The target is a muconolactone isomerase domain-containing protein from Bacteroidota.

Target sequence: MNRIAVLITMHFDNSKGNFEELRQKEMAHIMNWKENELLDGFFIKSDKDGAMIIFKNIPLQDVVKKVEALPFYPYMQEVRYLNFDKIF

Starting antibody Fv, with heavy (HC) and light (LC) chains each numbered sequentially: VH: QVQLQQSGDDLVKPGASVKLSCKASGYDFTQSYMDWIKQRPGQGLEWIGRINPLIISTYYNEIFKGKATLTVDISSSTAYIQLSSLSSEDSAVYFCARQRAPRYYFEYWGQGTSVTVSS VL: DIQMTQSPASLSASVGETVTITCRTSGDVAMLVAWYQQKQGKSPQLLVYNSDTLADGVPSRFSGSGSVTQYTLKISSLQPEDFGNYYCQHGQQEPWTFGGGTKVEIK

Here is the predicted structure of the unmutated complex.
């Protein structure tokens, strides 16, 4: 089954914005996607400078639109989209 | 090392069309937007639009809709801009620039292509 | 569309002087402002992004500041290589728009 992994690196200077408000809005989007069964995983890098989001049941163009609507999108350093076939 | 190599300058007649190219190297072409910016002689910069090579989606500045068409050839890592119905106002230098996704600013620019529309 | 009003349009200065260039925006751009230097006949080069962050390799005599609708680029102790054109640009929402430019000339 096809999966789309979104690999995100981010540098955010907490002193320049309302980080907690943005984080709460970001998580609201993530939880909505989970609730609609669009996610197969959500991982935060151990050093907190990025994330990986695994989408299922949604075409690549819609994944791109959803990611670009995230509150943290303007602050992301790099976003990569990778297609995978889930084996197990 | 990221490089954007643009096609050579063109002299064209009014009413014609021209297609400019921008060959990218040094990065995964499908993972960044490619933007086009216009600069008329002695004037400032105007953002024309961008294309996402990953999903072949475009976004145009309203003032360039109907004038500019953005395309890509993924196999050659090349972006194109076609300018139609050329007039003297289209005489300019056209830059391609890589938008380091997801950011709004441009770290890498092509060298520019000068288009001259003469009657 | 958000408009960028850049001032002055030109200025003359001597080597060693400090100059300031200003951009006013027609709406809040949330510090998503970039500054570019363009030498005659060359491509623009990124100096500053996110209002106050220097791009890699840019000398520390360049600095950016501002918030909401007013943003500035400061060049302290001008060097001969700093003469040229400067442009601001916002990244709040499409279309991206640029200021009208500032030509910095040797006095």
């Amino acid at each position: 089954m096809n999966r789309i992994a979104v690999l995100i690196t981010m540098h955010f200077d907490n002193s320049k914005g309302n980080f907690e408000e943005l984080r709460q809005k970001e998580m609201a989007h993530i939880m909505n996607w989970k609730e609609n069964e669009l996610l197969d995983g959500f991982f935060i890098k151990s050093d907190k400078d990025g994330a990986m989001i695994i989408f299922k049941n949604i075409p690549l163009q819609d994944v791109v639109k959803k990611v670009e609507a995230l509150p943290f999108y303007p602050y992301m350093q790099e976003v990569r989209y990778l297609n995978f076939d889930k084996i197990f | 090392q990221v490089q954007l190599q643009q096609s050579g300058d063109d002299l064209v007649k009014p009413g014609a069309s021209v297609k400019l190219s921008c060959k990218a190297s040094g990065y995964d072409f499908t993972q960044s937007y490619m933007d086009w910016i216009k600069q008329r002689p002695g004037q400032g910069l105007e953002w024309i639009g961008r294309i996402n090579p990953l999903i072949i989606s475009t976004y145009y500045n309203e003032i360039f809709k109907g004038k500019a068409t953005l395309t890509v050839d993924i196999s050659s890592s090349t972006a194109y801009i076609q300018l139609s119905s050329l007039s003297s106002e289209d005489s300019a230098v056209y830059f391609c620039a890589r938008q380091r996704a997801p950011r709004y600013y441009f770290e890498y620019w092509g060298q520019g292509t000068s288009v001259t529309v003469s009657s | 569309d958000i408009q960028m009003t850049q001032s002055p349009a030109s200025l003359s200065a001597s080597v060693g002087e400090t100059v300031t260039i200003t951009c006013r925006t027609s709406g809040d751009v949330a510090m998503l402002v970039a500054w570019y230097q363009q030498k005659q006949g060359k491509s623009p080069q990124l100096l500053v992004y996110n209002s106050d962050t220097l791009a890699d390799g840019v000398p520390s005599r360049f600095s950016g500041s501002g918030s909401v609708t007013q943003y500035t680029l400061k060049i302290s102790s001008l060097q001969p290589e700093d003469f040229g054109n400067y442009y601001c640009q916002h990244g709040q929402q499409e279309p991206w728009t640029f200021g009208g430019g500032t030509k910095v000339e040797i006095k």

Every structure and binding effect here is a computational prediction, not a measurement.

Before I order a candidate with glycine in place of HC Tyr33 and methionine in place of HC Ala101, tell me: is binding predicted to suffer? Yes, it is. HC Tyr33 hydrogen-bonds to and rests against target Glu68, while HC Ala101 only grazes target residues 77–79. The variant has no reliable pose. Glycine cannot replace tyrosine's ring or hydroxyl, but either swap could be responsible.

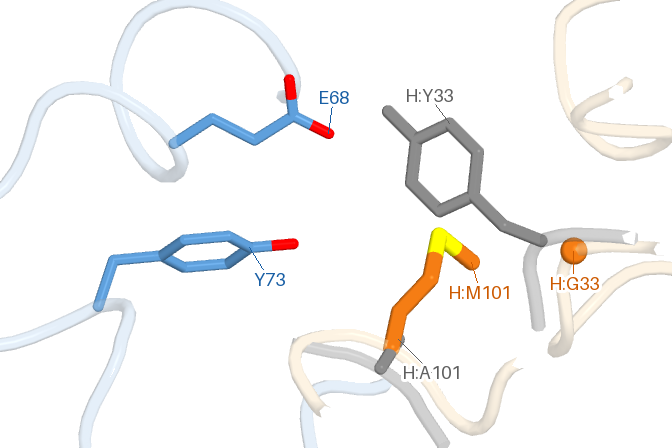
HC Tyr33 to glycine and Ala101 to methionine near target Glu68 and Tyr73, with old side chains gray, new ones orange and target residues blue. The close-ups each come from a single predicted structure, whose polar contacts are dashed; the text follows the consensus of the predictions, so the two can differ.

Any predicted benefit from lysine in place of HC Pro102 and tryptophan in place of HC Arg103? No benefit, no harm. Proline lies against target Tyr73, Met76, Glu78 and Val79; lysine keeps only Tyr73, adding a backbone hydrogen bond to it. Tryptophan trades arginine's contact with target Gln77 for Tyr73 and Pro74, while HC Ala101 picks up Gln77. Gains and losses seem to cancel.

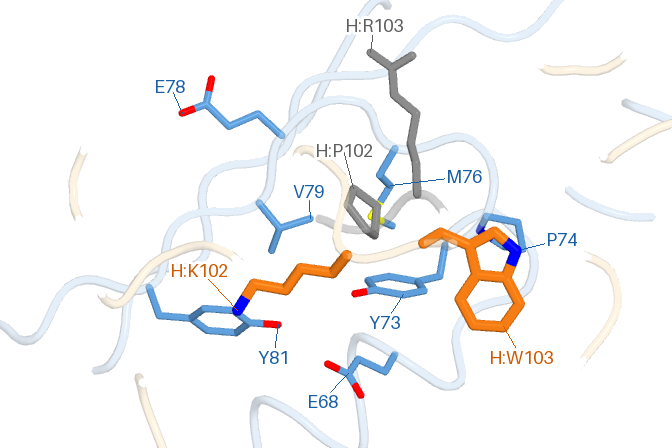
HC Pro102 to lysine and Arg103 to tryptophan near target Tyr73, Pro74 and Met76.

Is predicted binding lost with glycine in place of HC Pro102 and proline in place of HC Arg103? No, it rises greatly, and this becomes the running best. Glycine gives up proline's packing for a backbone hydrogen bond to target Tyr73. The new proline keeps the contact with target Gln77, and HC Ala101 settles against Val79. Lysine also bonded to Tyr73, so the gain may owe more to flexible glycine and rigid proline reshaping CDR-H3 together.

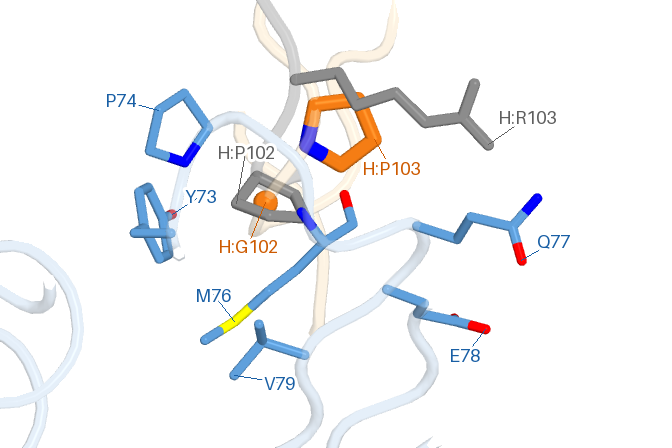
HC Pro102 to glycine and Arg103 to proline near target Tyr73, Gln77 and Val79.

Claim: alanine in place of LC Leu32, with arginine in place of LC Tyr49, is predicted to beat the running best. Agree or disagree? Disagree; modelled binding is worse. Leucine covers target Pro74 and Tyr75, whereas alanine makes no lasting contact, and LC Ala30 loses its backbone hydrogen bond to Tyr75. Framework position LC 49 only brushes target Gln77 either way, so lost hydrophobic cover is the likelier cause.

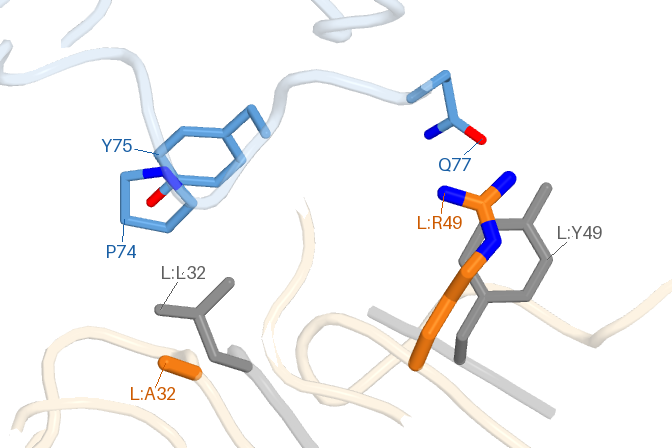
LC Leu32 to alanine and Tyr49 to arginine near target Pro74, Tyr75 and Gln77.

Is modelled binding enhanced by glycine in place of HC Arg50 and proline in place of HC Asn52? No, it is greatly diminished. The originals only skim target Glu68 and Val64, respectively, yet the variant cannot be placed with confidence. Such light contacts don't explain the drop; glycine and proline may distort CDR-H2.

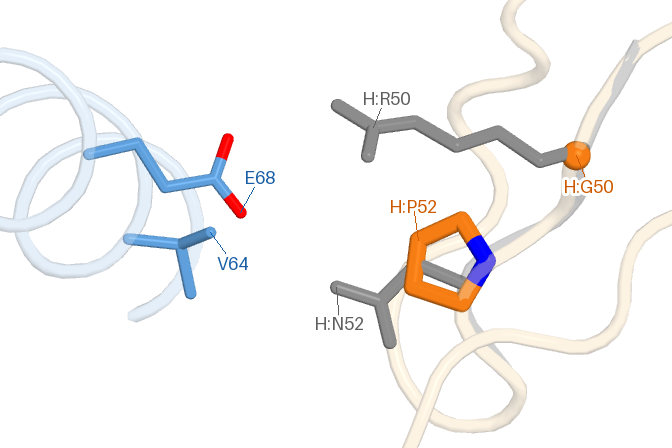
HC Arg50 to glycine and Asn52 to proline, laid onto the earlier pose near target Val64 and Glu68.

Do isoleucine in place of HC Ala101 and serine in place of HC Pro103 push predicted affinity up or down? Far down. Isoleucine keeps alanine's packing and backbone hydrogen bond with target Val79 and reaches Tyr73 and Tyr81. HC Tyr33 and Gly102 gain hydrogen bonds to target Tyr73 and Met76, respectively. Serine, however, leaves Gln77 and only grazes Pro74 and Met76. The contacts explain this poorly, though losing proline's rigidity may matter.

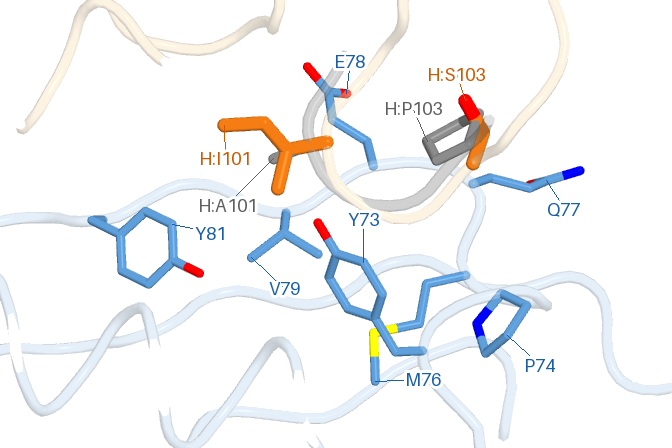
HC Ala101 to isoleucine and Pro103 to serine near target Gln77, Val79 and Tyr81.

Before I order methionine in place of HC Leu54 and threonine in place of HC Ile55, does the pair hurt predicted binding? Yes, badly. Methionine retains leucine's contacts with target Leu60 and Tyr81, but of isoleucine's partners, Leu60, Gln61 and Val64, threonine keeps only Gln61. HC Pro103 also shifts from target Gln77 to Pro74. A small polar residue probably serves this greasy helix face poorly.

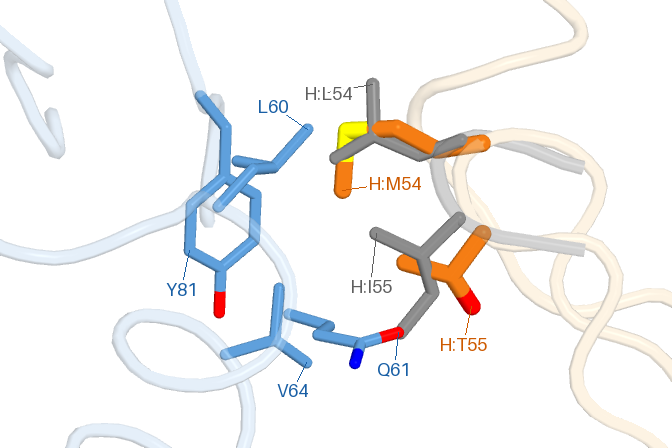
HC Leu54 to methionine and Ile55 to threonine near target Leu60, Gln61, Val64 and Tyr81.

Any computed benefit from tyrosine in place of HC Leu54 and valine in place of HC Ile55? None; the pair is a major liability. Tyrosine keeps target Tyr81 but loses Leu60, and the shorter valine holds Leu60 and Gln61 but misses Val64. This patch appears to demand shape as well as hydrophobicity.

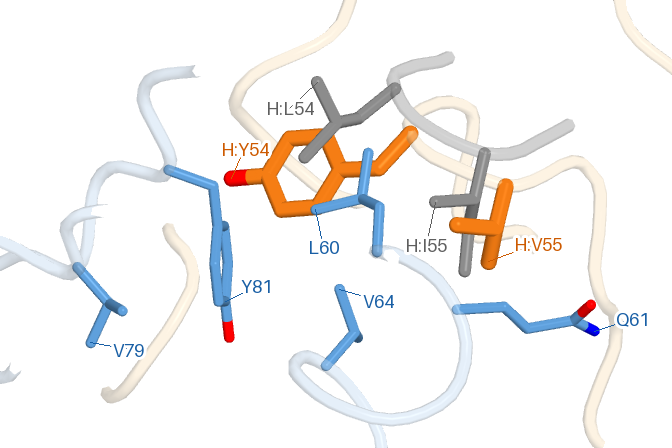
HC Leu54 to tyrosine and Ile55 to valine near target Leu60, Val64 and Tyr81.

Is modelled binding lost with glutamate in place of HC Leu54 and glycine in place of HC Arg100? Yes, it declines steeply, leaving no trustworthy pose. Glutamate would bring charge to target Leu60 and Tyr81. Glycine removes an arginine that hydrogen-bonds to the backbone of target Gln77 and lies against Glu78. Either could be costly.

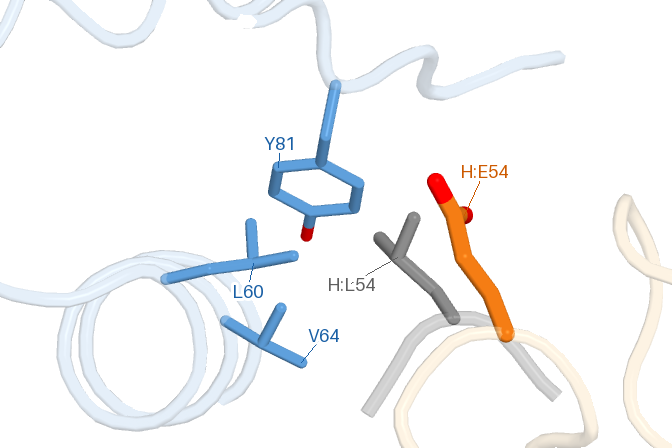
HC Leu54 to glutamate near target Leu60, Val64 and Tyr81.

Claim: a candidate with isoleucine in place of HC Leu54, glutamate in place of HC Gly102 and arginine in place of LC Leu32 should bind better. Agree? Disagree; it is predicted to bind far worse, and its pose is uncertain. The swaps alter branching beside target Leu60 and Tyr81, restrict the backbone that bonds to Tyr73, and put charge where leucine covers Pro74 and Tyr75. Their effects cannot be separated.

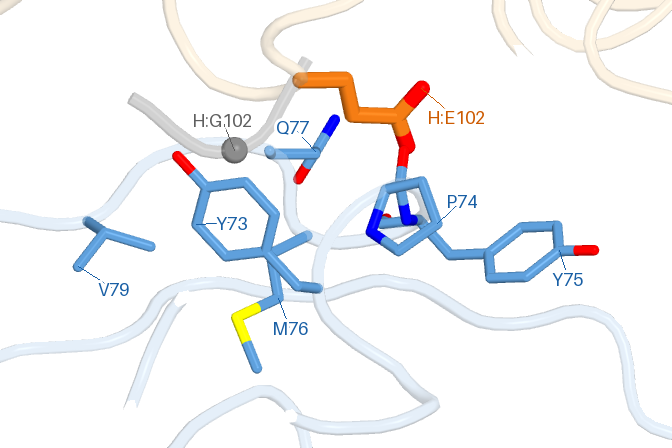
HC Gly102 to glutamate, laid onto the earlier pose near target Tyr73, Pro74 and Met76.

Is predicted binding enhanced by tyrosine in place of HC Gln31 and threonine in place of HC Gly102? No, it is sharply reduced. Tyrosine still lies against target Arg80 and adds a hydrogen bond there, but loses glutamine's bond to the Tyr81 backbone. Threonine exchanges glycine's bond to target Tyr73 for packing on Pro74 and Met76. HC Ala101 and Pro103 leave target Val79 and Gln77, respectively, for other partners, suggesting a displaced loop.

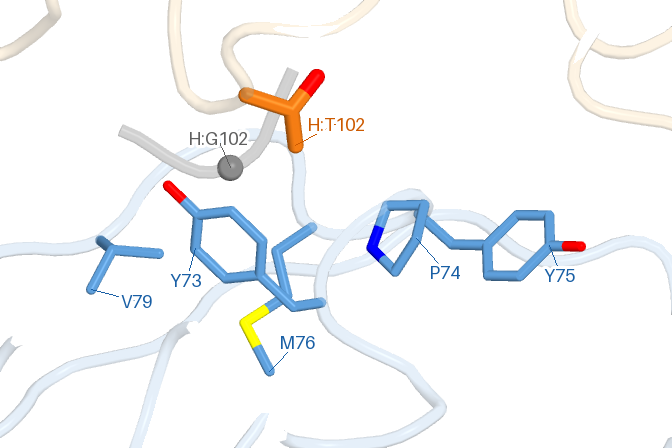
HC Gly102 to threonine near target Tyr73, Pro74 and Met76.

Which way do asparagine in place of HC Tyr33 and arginine in place of HC Leu54 move expected affinity? Steeply down, with no dependable pose. Asparagine may be too short to reproduce tyrosine's hydrogen bond to target Glu68, and charged arginine seems ill suited to Leu60 and Tyr81.

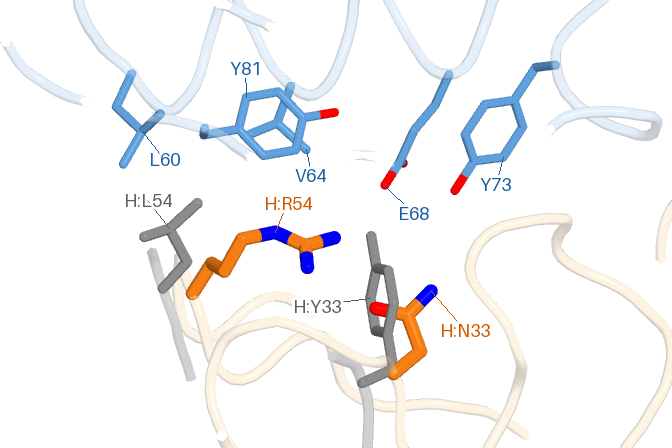
HC Tyr33 to asparagine and Leu54 to arginine near target Leu60, Glu68 and Tyr81.

Before I order valine in place of HC Leu54 and isoleucine in place of LC Leu32, is any harm predicted? Yes, a great deal, and the pose is unresolved. Both replacements stay hydrophobic but branch nearer the backbone. That may spoil the fit against target Leu60 and Tyr81, against Pro74 and Tyr75, or both.

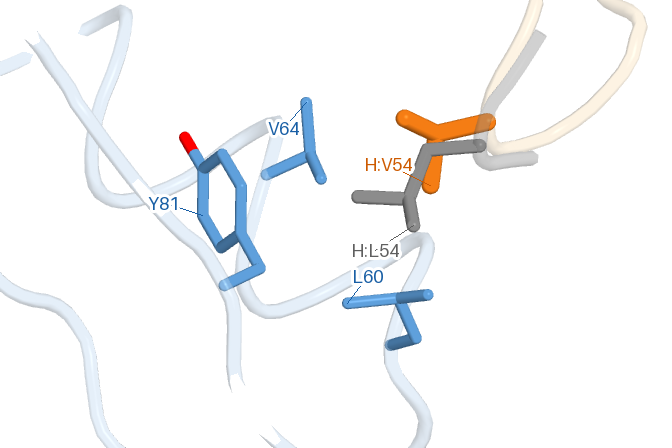
HC Leu54 to valine near target Leu60, Val64 and Tyr81.

Any predicted benefit from leucine in place of HC Ile55 and methionine in place of both HC Ala101 and Pro103? None; modelled binding is far worse, with no convincing pose. The originals contact the target's Leu60–Val64 helix face, Val79 and Gln77, respectively. With no new contacts to read, no single swap can be blamed.

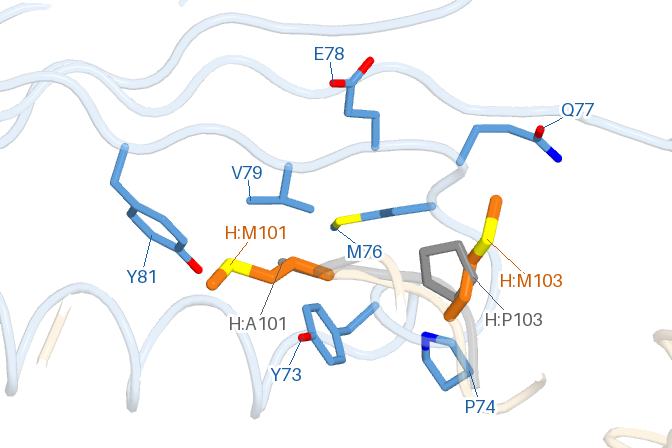
HC Ala101 and Pro103 to methionine near target Gln77, Val79 and Tyr81.

Is computed binding lost with tryptophan in place of HC Gln31 and valine in place of LC Ala30? Yes, heavily. Tryptophan keeps target Arg80 but drops the hydrogen bond to the Tyr81 backbone. Valine loses alanine's backbone bond to target Tyr75, merely brushing it and Asn18. HC Ala101 gains contact with target Glu78 and HC Tyr105 bonds to Gln77, apparently too little to compensate.

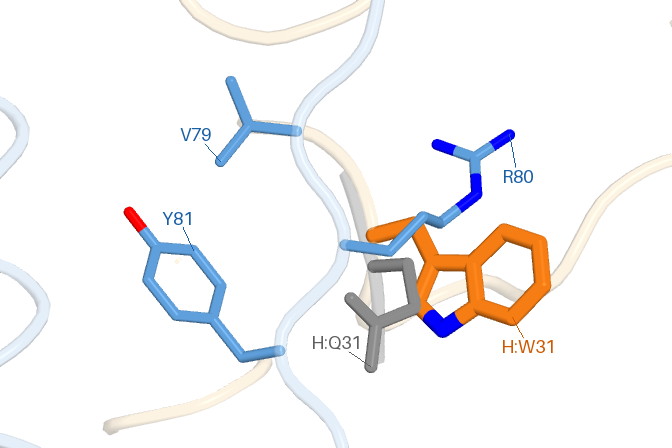
HC Gln31 to tryptophan near target Arg80 and Tyr81.

Claim: leucine in place of HC Ala101, arginine in place of HC Pro103 and glutamate in place of LC Gln93 improve predicted binding. Agree or disagree? Agree, and this becomes the running best. Leucine loses alanine's backbone bond to target Val79 but packs against both Val79 and Tyr81. Arginine, the starting residue, keeps the Gln77 contact and hydrogen-bonds to its backbone. HC Arg100 gains a salt bridge to target Glu78, while HC Tyr33 and Gly102 bond to Tyr73 and Met76, respectively. LC 93 makes no steady contact either way. The earlier isoleucine and serine candidate made several similar contacts, so the firmer hold on target Gln77 and Glu78 may be the difference.

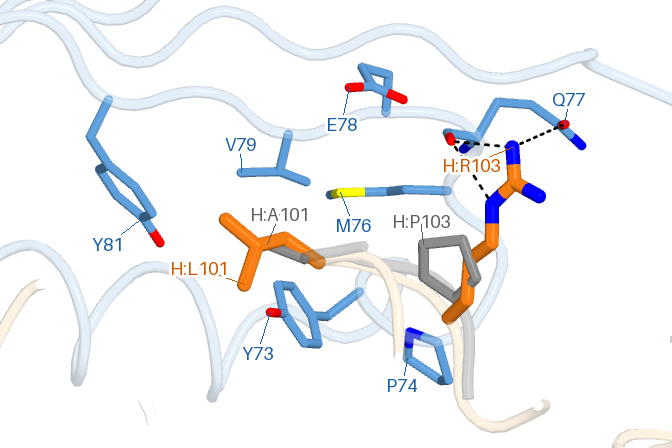
HC Ala101 to leucine and Pro103 to arginine near target Gln77, Glu78, Val79 and Tyr81.

Is modelled binding enhanced by proline in place of HC Tyr104 and leucine in place of LC Glu94? Yes, and the candidate becomes the running best. Tyrosine only grazes target Pro74, whereas proline sits against it and may stiffen the loop. HC Tyr33 regains packing on target Glu68, though HC Gly102 loses its Met76 bond. Neither residue at LC 94 steadily touches the target, but an indirect contribution remains possible.

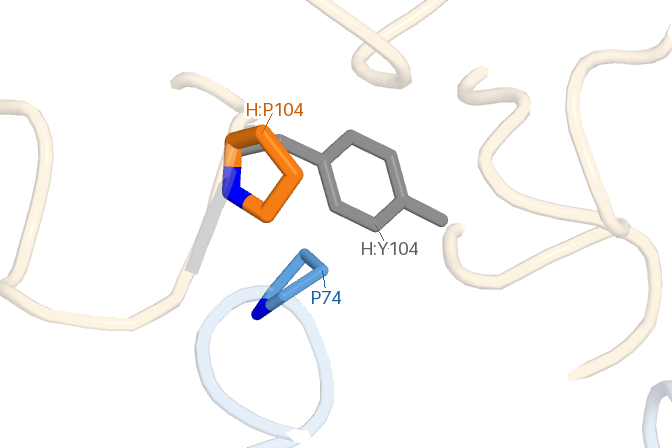
HC Tyr104 to proline beside target Pro74.

The best design overall carries HC Leu101, Gly102 and Pro104 and LC Glu93 and Leu94. It has a confidently modelled interface and is predicted to bind far better than the start.

Final sequence: VH: QVQLQQSGDDLVKPGASVKLSCKASGYDFTQSYMDWIKQRPGQGLEWIGRINPLIISTYYNEIFKGKATLTVDISSSTAYIQLSSLSSEDSAVYFCARQRLGRPYFEYWGQGTSVTVSS VL: DIQMTQSPASLSASVGETVTITCRTSGDVAMLVAWYQQKQGKSPQLLVYNSDTLADGVPSRFSGSGSVTQYTLKISSLQPEDFGNYYCQHGQELPWTFGGGTKVEIK

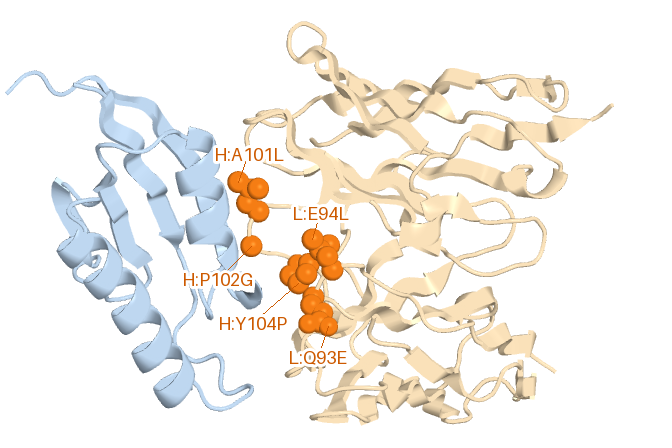
The final complex, with target pale blue, binder pale orange and side chains that differ from the start as orange spheres.

The predictions favor precisely shaped hydrophobic residues: HC Leu54 and Ile55 on target Leu60, Val64 and Tyr81, HC Leu101 on Val79 and Tyr81, and LC Leu32 and HC Pro104 around Pro74. They favor flexible HC Gly102 bonding through its backbone to target Tyr73, and arginine or proline at HC 103 against Gln77.

Among polar contacts, the favored design has HC Tyr33 bonding to target Glu68 and Tyr73, HC Gln31 to the Tyr81 backbone, and LC Ala30 and Asn50 through their backbones to Tyr75 and Lys16. Complementary charges pair HC Asp28 with target Arg80, HC Arg100 with Glu78, and LC Asp52 with Lys16.

The predictions disfavor even conservative changes at HC 54, HC 55 and LC 32, shrinking HC Tyr33, aromatics at HC 31, methionine at HC 101, and glycine with proline at HC 50 and 52. Because every swap comes with others, these preferences rest on combinations rather than isolated effects.